Client: The target is a DUF806 family protein.

Target sequence: MTVAKQVVDALNSANIEGLGKAYSFLIPASSLNSETKALIAVSEVMQMPTEHGSNTYNQIDQRIQIKICYPKSGQINADDFENSISSFFMRENWLRQTDSGHYIDEQGRIEIDLFFKRRN

Starting minibinder: GKIGEIEEAEVIVKPKKGLSERFIQSVINLAKSFNEESREDLIAPPTLKKGEYIKKKNTVKLTFRYKVGDEEAEKERKAFFKAMRRFLKQQLQ

Here is the predicted structure of the unmutated complex.
Amino acid sequence: MTVAKQVVDALNSANIEGLGKAYSFLIPASSLNSETKALIAVSEVMQMPTEHGSNTYNQIDQRIQIKICYPKSGQINADDFENSISSFFMRENWLRQTDSGHYIDEQGRIEIDLFFKRRN
Amino acid sequence: GKIGEIEEAEVIVKPKKGLSERFIQSVINLAKSFNEESREDLIAPPTLKKGEYIKKKNTVKLTFRYKVGDEEAEKERKAFFKAMRRFLKQQLQ
């Protein structure tokens, strides 16, 4: 079981206001077409061990990407939802990193990619 | 292709210089895990038949098998390959 799948299961159990469902890797097309809440895809970003410092080499950080897709027809306050998501991850010892900023996908939905890092 | 036919597709990425073979293989293994873990949610998910690093060409090649489906299934399959290619690039480039 990947770290991303563990995160998916935890998100789906947390009853976060505005979250419809979290998925591993890819949000299904059927969910995107019918959902009135935010949907999440979770994936991992691997870190290449550094060539310097044995201590940094032995501390491999876990990094995950959280893609949030907001519904076209639903009314979700993105700042509030993203704060709730960040609070969830903070309680699980994840540090929020630089995000992608909000962008519009090909179907006109607002998306954002959040990134979180946690030391082993 | 016709609905119901089995087809193959390749996702190909060239790693940047300096990555160890062990790290590249770990990325391939993670791609396999994501393929397996996402299958329960997708209409007609591709199956990773083979993932390999071809050292002589410095090339990662993932070969997927899938069943041709209706319009919605085909859109989802294309999104899957786009996501897989992006994932590989994020790790390897």

Consultant: All structures and binding effects discussed here are computed, not measured.

Client: The first round is E37->R. In the binder's first helix, E37 hydrogen-bonds to target T2, including its backbone, and rests against K5. What happens?

Consultant: The variant is a far poorer predicted binder. Arginine keeps a hydrogen bond to T2 but loses the backbone bond and the K5 contact. A positive charge probably sits badly beside that lysine.

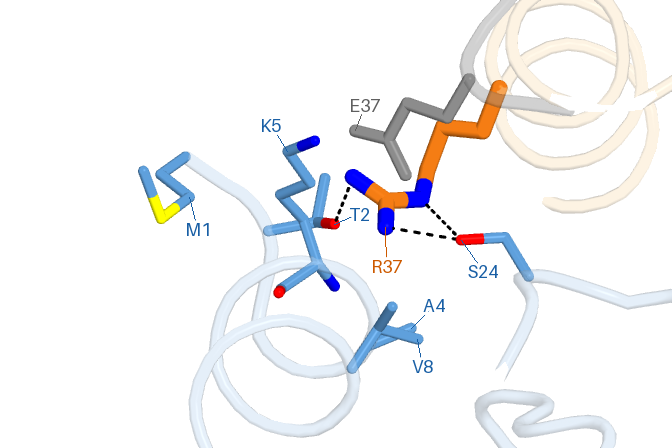
E37->R near target T2 and K5, with the old side chain gray, the new one orange and target residues blue. The close-ups each come from a single predicted structure, whose polar contacts are dashed; some don't hold up in repeat predictions, and the text doesn't count them.

Client: What about E72->R in the second helix, where glutamate only grazes target A29 and S30?

Consultant: The prediction is essentially unchanged, so the starting design remains the incumbent. Arginine just brushes S30, suggesting that charge matters little at this fringe.

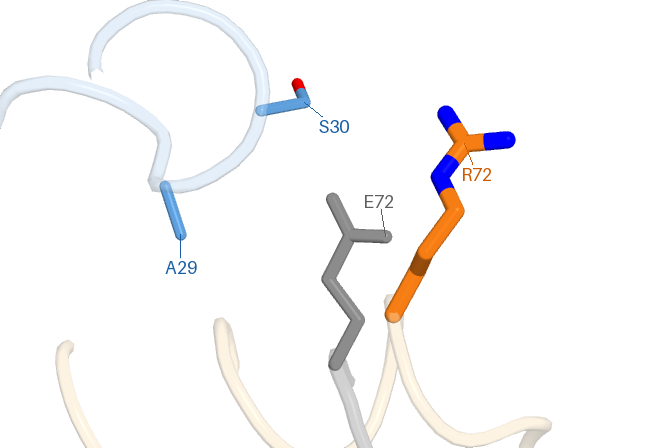
E72->R beside target A29 and S30.

Client: Binder S38, in the first helix, lightly touches target S24 and F25. How does S38->D fare?

Consultant: It underperforms in silico. Aspartate presses against target K5 and S24, while binder E37 loses its K5 contact. The larger side chain may intrude on its neighbor, despite a charge that should suit lysine.

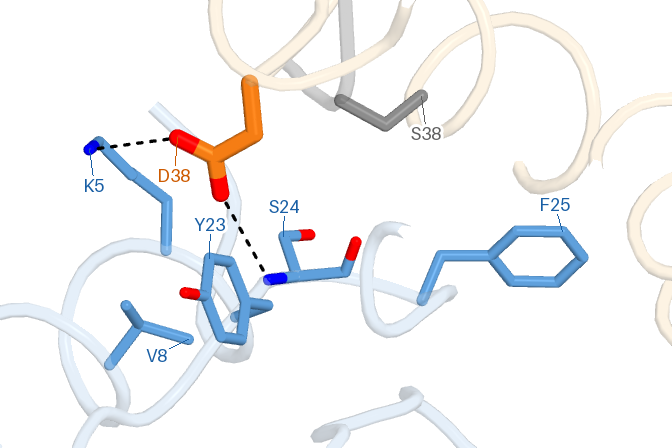
S38->D with target K5, S24 and F25.

Client: And L42->S? This loop leucine lies against target L26 and P28.

Consultant: It comes out about level and is not kept. Serine makes no lasting target contact, so the leucine's packing seems dispensable, though a new hydrogen bond from binder E37 to target S24 may compensate.

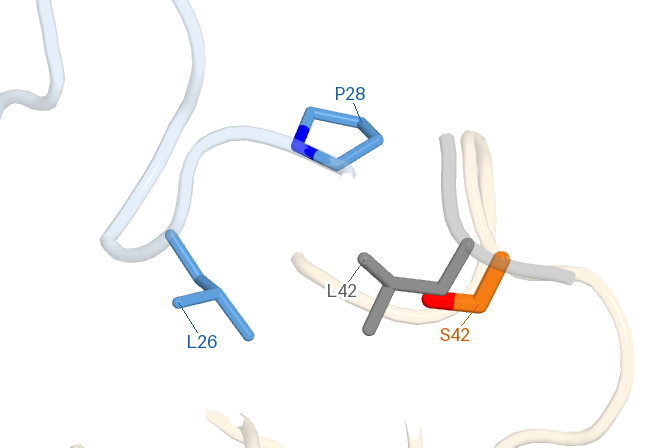
L42->S near target L26 and P28.

Client: L30->N replaces a first-helix leucine that nestles against target E44 and M46.

Consultant: That variant is predicted to bind more weakly. Asparagine retains M46 but loses E44, and a polar amide is probably a poor substitute for hydrocarbon beside the methionine.

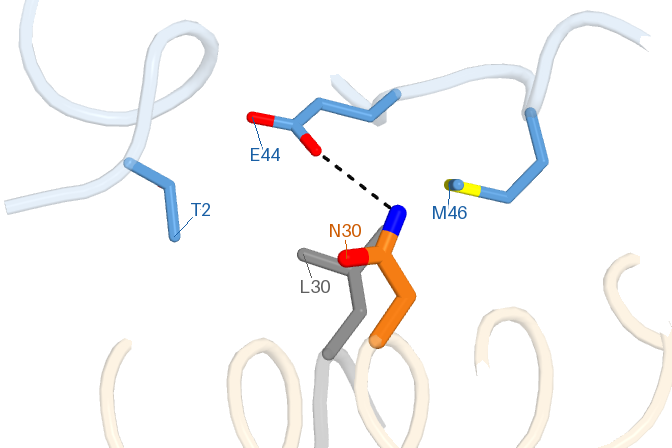
L30->N with target T2, E44 and M46.

Client: In the second helix, E76 touches target A29 and hydrogen-bonds to its backbone. What does E76->M do?

Consultant: It comes out behind in the prediction. Methionine merely skims target P28 and A29, and the missing hydrogen bond is a plausible cost. However, that bond also disappears with L42->S without a penalty, so it may not be the whole explanation.

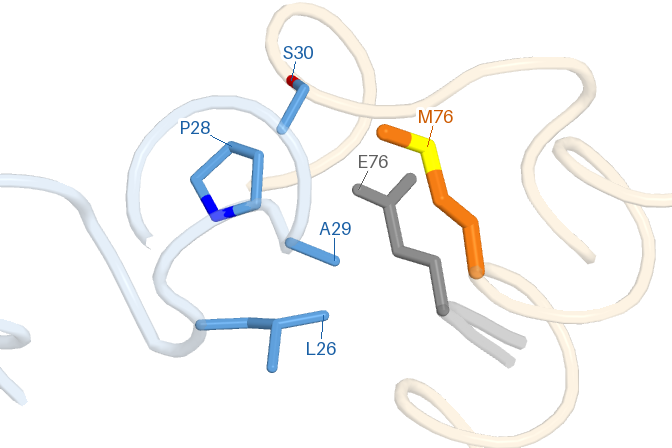
E76->M beside target P28 and A29.

Client: Back to binder E37 and its contacts with target T2 and K5. What about E37->Q?

Consultant: The substitution is computed to be unfavorable. Glutamine hydrogen-bonds to target T2 and S24 but, like arginine, gives up the T2 backbone bond and K5. Both results point to a need for the negative charge.

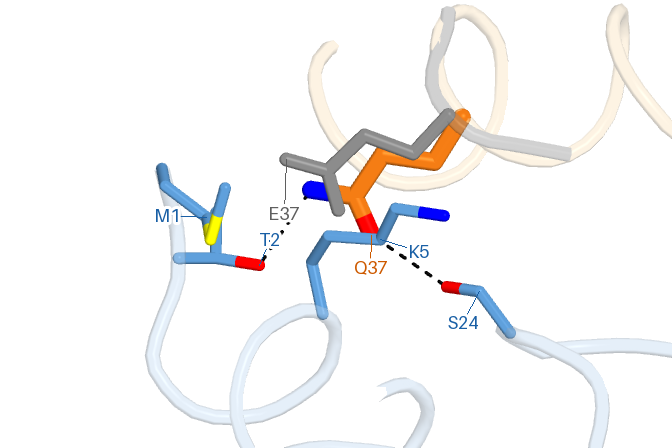
E37->Q among target T2, K5 and S24.

Client: K75->L changes a second-helix lysine that scarcely reaches target Q107.

Consultant: Predicted binding hardly moves, and the incumbent stays. Leucine finds no stable partner, so its hydrophobic surface apparently goes unused.

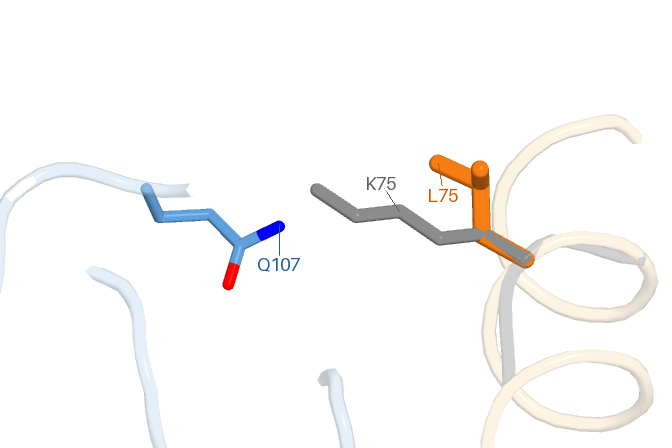
K75->L near target Q107.

Client: How about F80->Y, where the second helix meets target F25 and L26?

Consultant: This is a better predicted binder and becomes the incumbent. Tyrosine itself keeps only L26, but binder K16 now reaches target M48, and binder L30 reaches F25. Binder F34 trades target A4, S43 and E44 for L26. The hydroxyl shows no hydrogen bond to the target, so the benefit may come from this repacking.

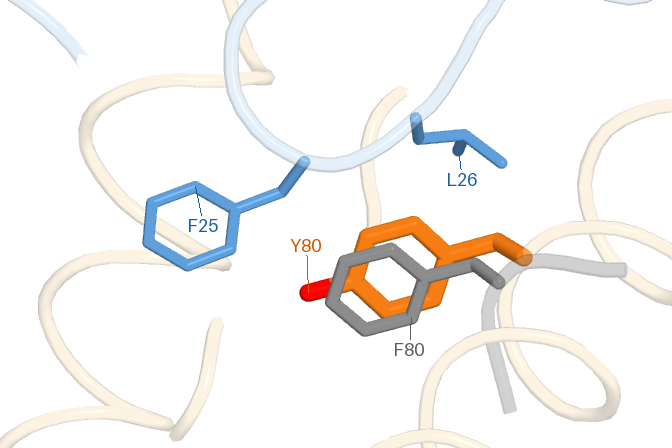
F80->Y against target F25 and L26.

Client: With Y80 in place, the round is Q91->L. This second-helix glutamine hydrogen-bonds to the backbone of target E44 and M46.

Consultant: Weaker binding is predicted. Leucine lies against target V45 and M46, but its side chain cannot form hydrogen bonds. Nonpolar contact seems not to repay their loss.

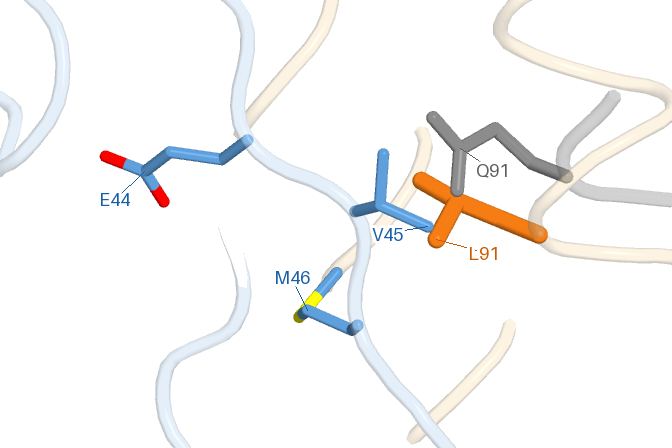
Q91->L along target E44, V45 and M46.

Client: And S38->L? In the incumbent, that serine just brushes target S24.

Consultant: It is a poorer predicted binder. Leucine gains target F25, while the contacts that arrive with Y80 disappear. Taken with the aspartate result, this suggests that position 38 suits a small residue.

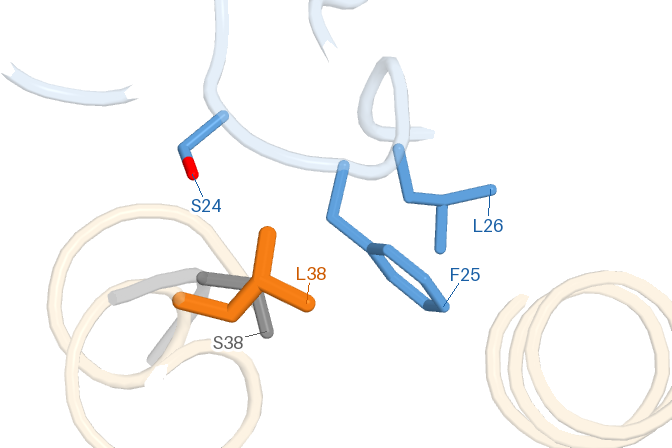
S38->L beside target S24, F25 and L26.

Client: L19->I alters a loop residue resting on target M48. Does the branching matter?

Consultant: The two are roughly tied in silico, so leucine stays. Isoleucine touches the same methionine, which appears to accept either hydrophobic shape.

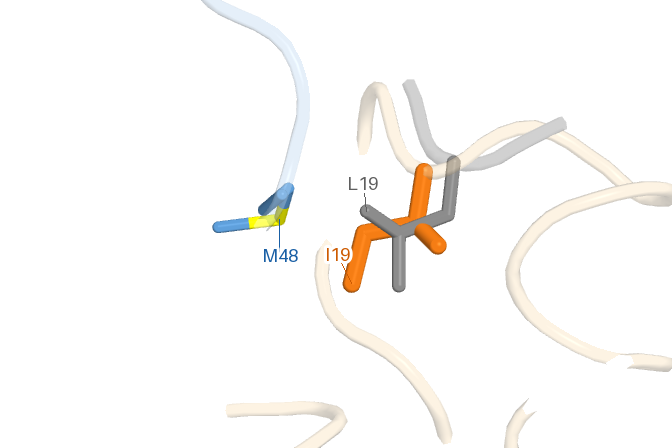
L19->I next to target M48.

Client: What of K75->R, now that the lysine has no persistent target contact?

Consultant: There is no appreciable change in the prediction, and lysine is retained. Arginine also fails to engage the target, which fits the indifference to leucine here.

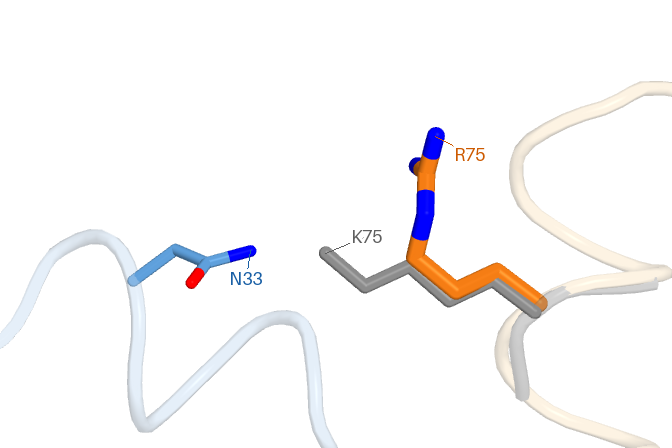
K75->R with target N33.

Client: Binder A83, in the second helix, makes only glancing contact with target L26. How does A83->T compare?

Consultant: It outperforms the incumbent in silico and is carried forward. Threonine settles against target F25 and L26, probably filling space that alanine leaves empty. Binder L30 and F34 also shift back to their starting contacts.

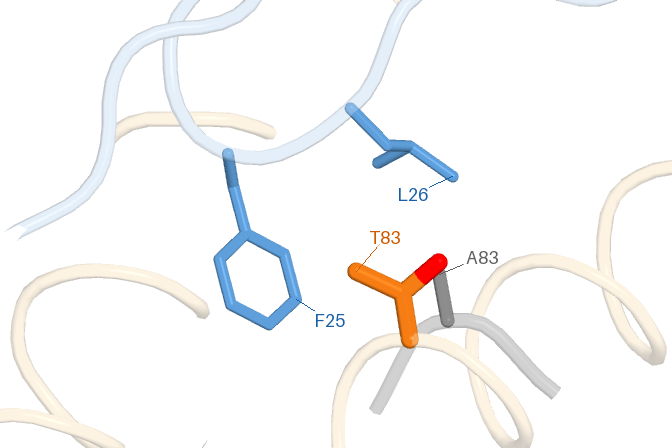
A83->T against target F25 and L26.

Client: One helical turn away, A79 also grazes target L26. What happens with A79->H?

Consultant: The variant is predicted to bind more tightly, so H79 joins Y80 and T83 in the incumbent. Histidine contacts target L26 and A29 and hydrogen-bonds to the backbone of I27. Its ring likely suits this loop by offering both a packing surface and a polar nitrogen.

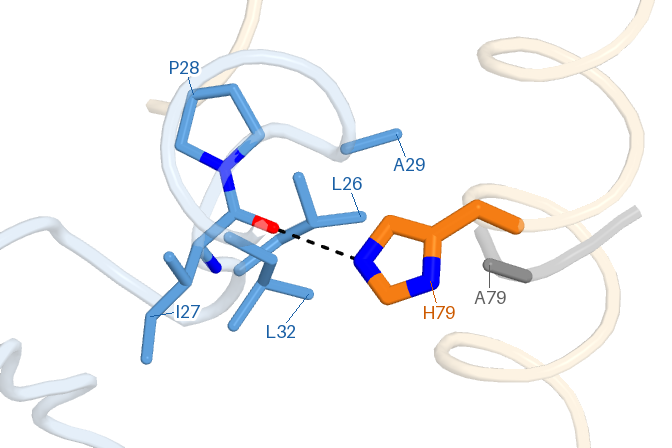
A79->H beside target L26, I27 and A29.

Client: Q91->K puts a lysine where the binder's glutamine bonds to the backbone of target E44 and M46. What is the result?

Consultant: The prediction puts it behind the incumbent. Lysine only skims target E44 and V45, making neither backbone bond. As with leucine, the likely cost is the loss of an amide that can both donate and accept hydrogen bonds.

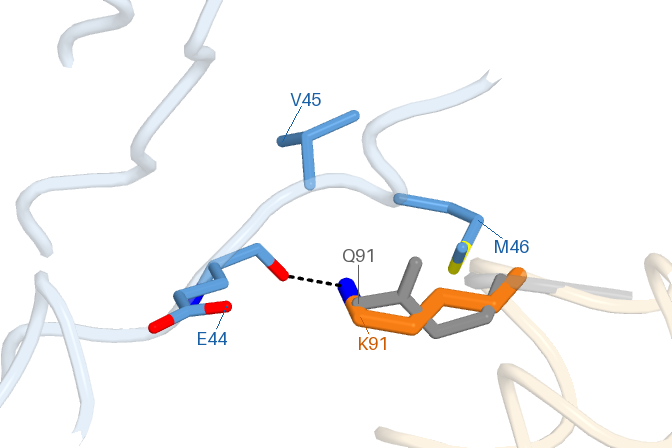
Q91->K along target E44, V45 and M46.

Client: And F87->I, at a second-helix phenylalanine that leans on target F25?

Consultant: That substitution is computed to be unfavorable. Isoleucine still touches F25, but binder Q91 loses its bond to the target E44 backbone, and binder R86 sits near the like-charged target K67. The aromatic ring may help seat this end of the helix.

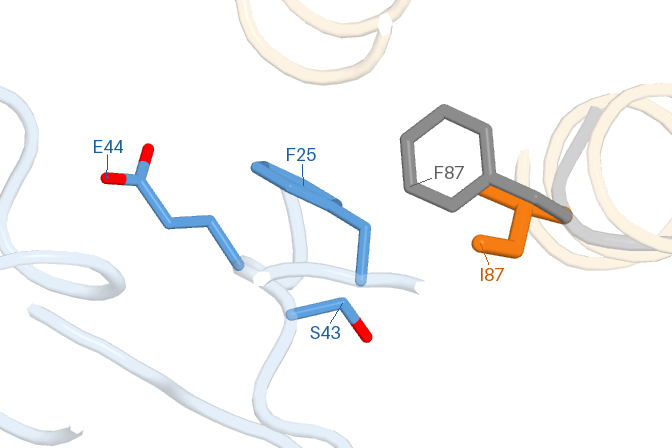
F87->I with target F25, S43 and E44.

Client: Which design comes out best overall?

Consultant: The one carrying A79->H, F80->Y and A83->T. It is a far better predicted binder than the start, and its interface is modelled with confidence.

Its sequence is: GKIGEIEEAEVIVKPKKGLSERFIQSVINLAKSFNEESREDLIAPPTLKKGEYIKKKNTVKLTFRYKVGDEEAEKERKHYFKTMRRFLKQQLQ

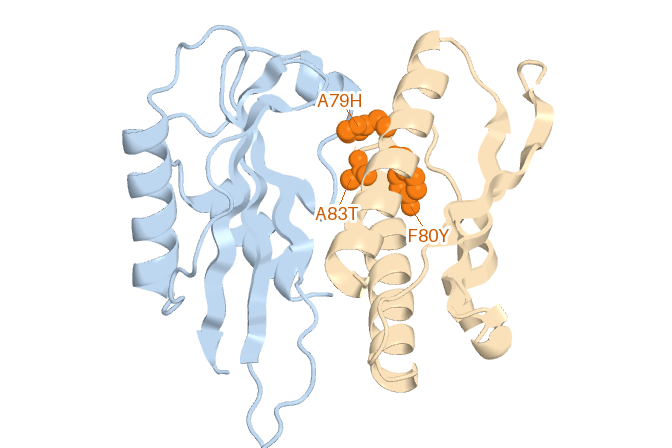
The final complex, with the target pale blue, the binder pale orange and side chains that differ from the start as orange spheres.

Client: So what does this target want from a binder?

Consultant: The predictions favor close packing around the target loop from F25 to A29. On the binder, that means histidine at 79 to reach the backbone, tyrosine at 80, threonine at 83 and an aromatic ring at 87, with F34 alongside. Hydrophobic binder residues at 19, 23, 27 and 30 cover target M46 and M48.

They also favor two polar anchors: glutamate at 37 for target T2 and K5, and glutamine at 91 for the backbone of target E44 and M46. Glutamate is preferred to methionine at 76, while the substitutions at 42, 72 and 75 make little difference. In these models, the things to avoid are enlarging S38, making L30 polar, removing the ring at 87, and trading either anchor for a side chain that loses its backbone hydrogen bonds.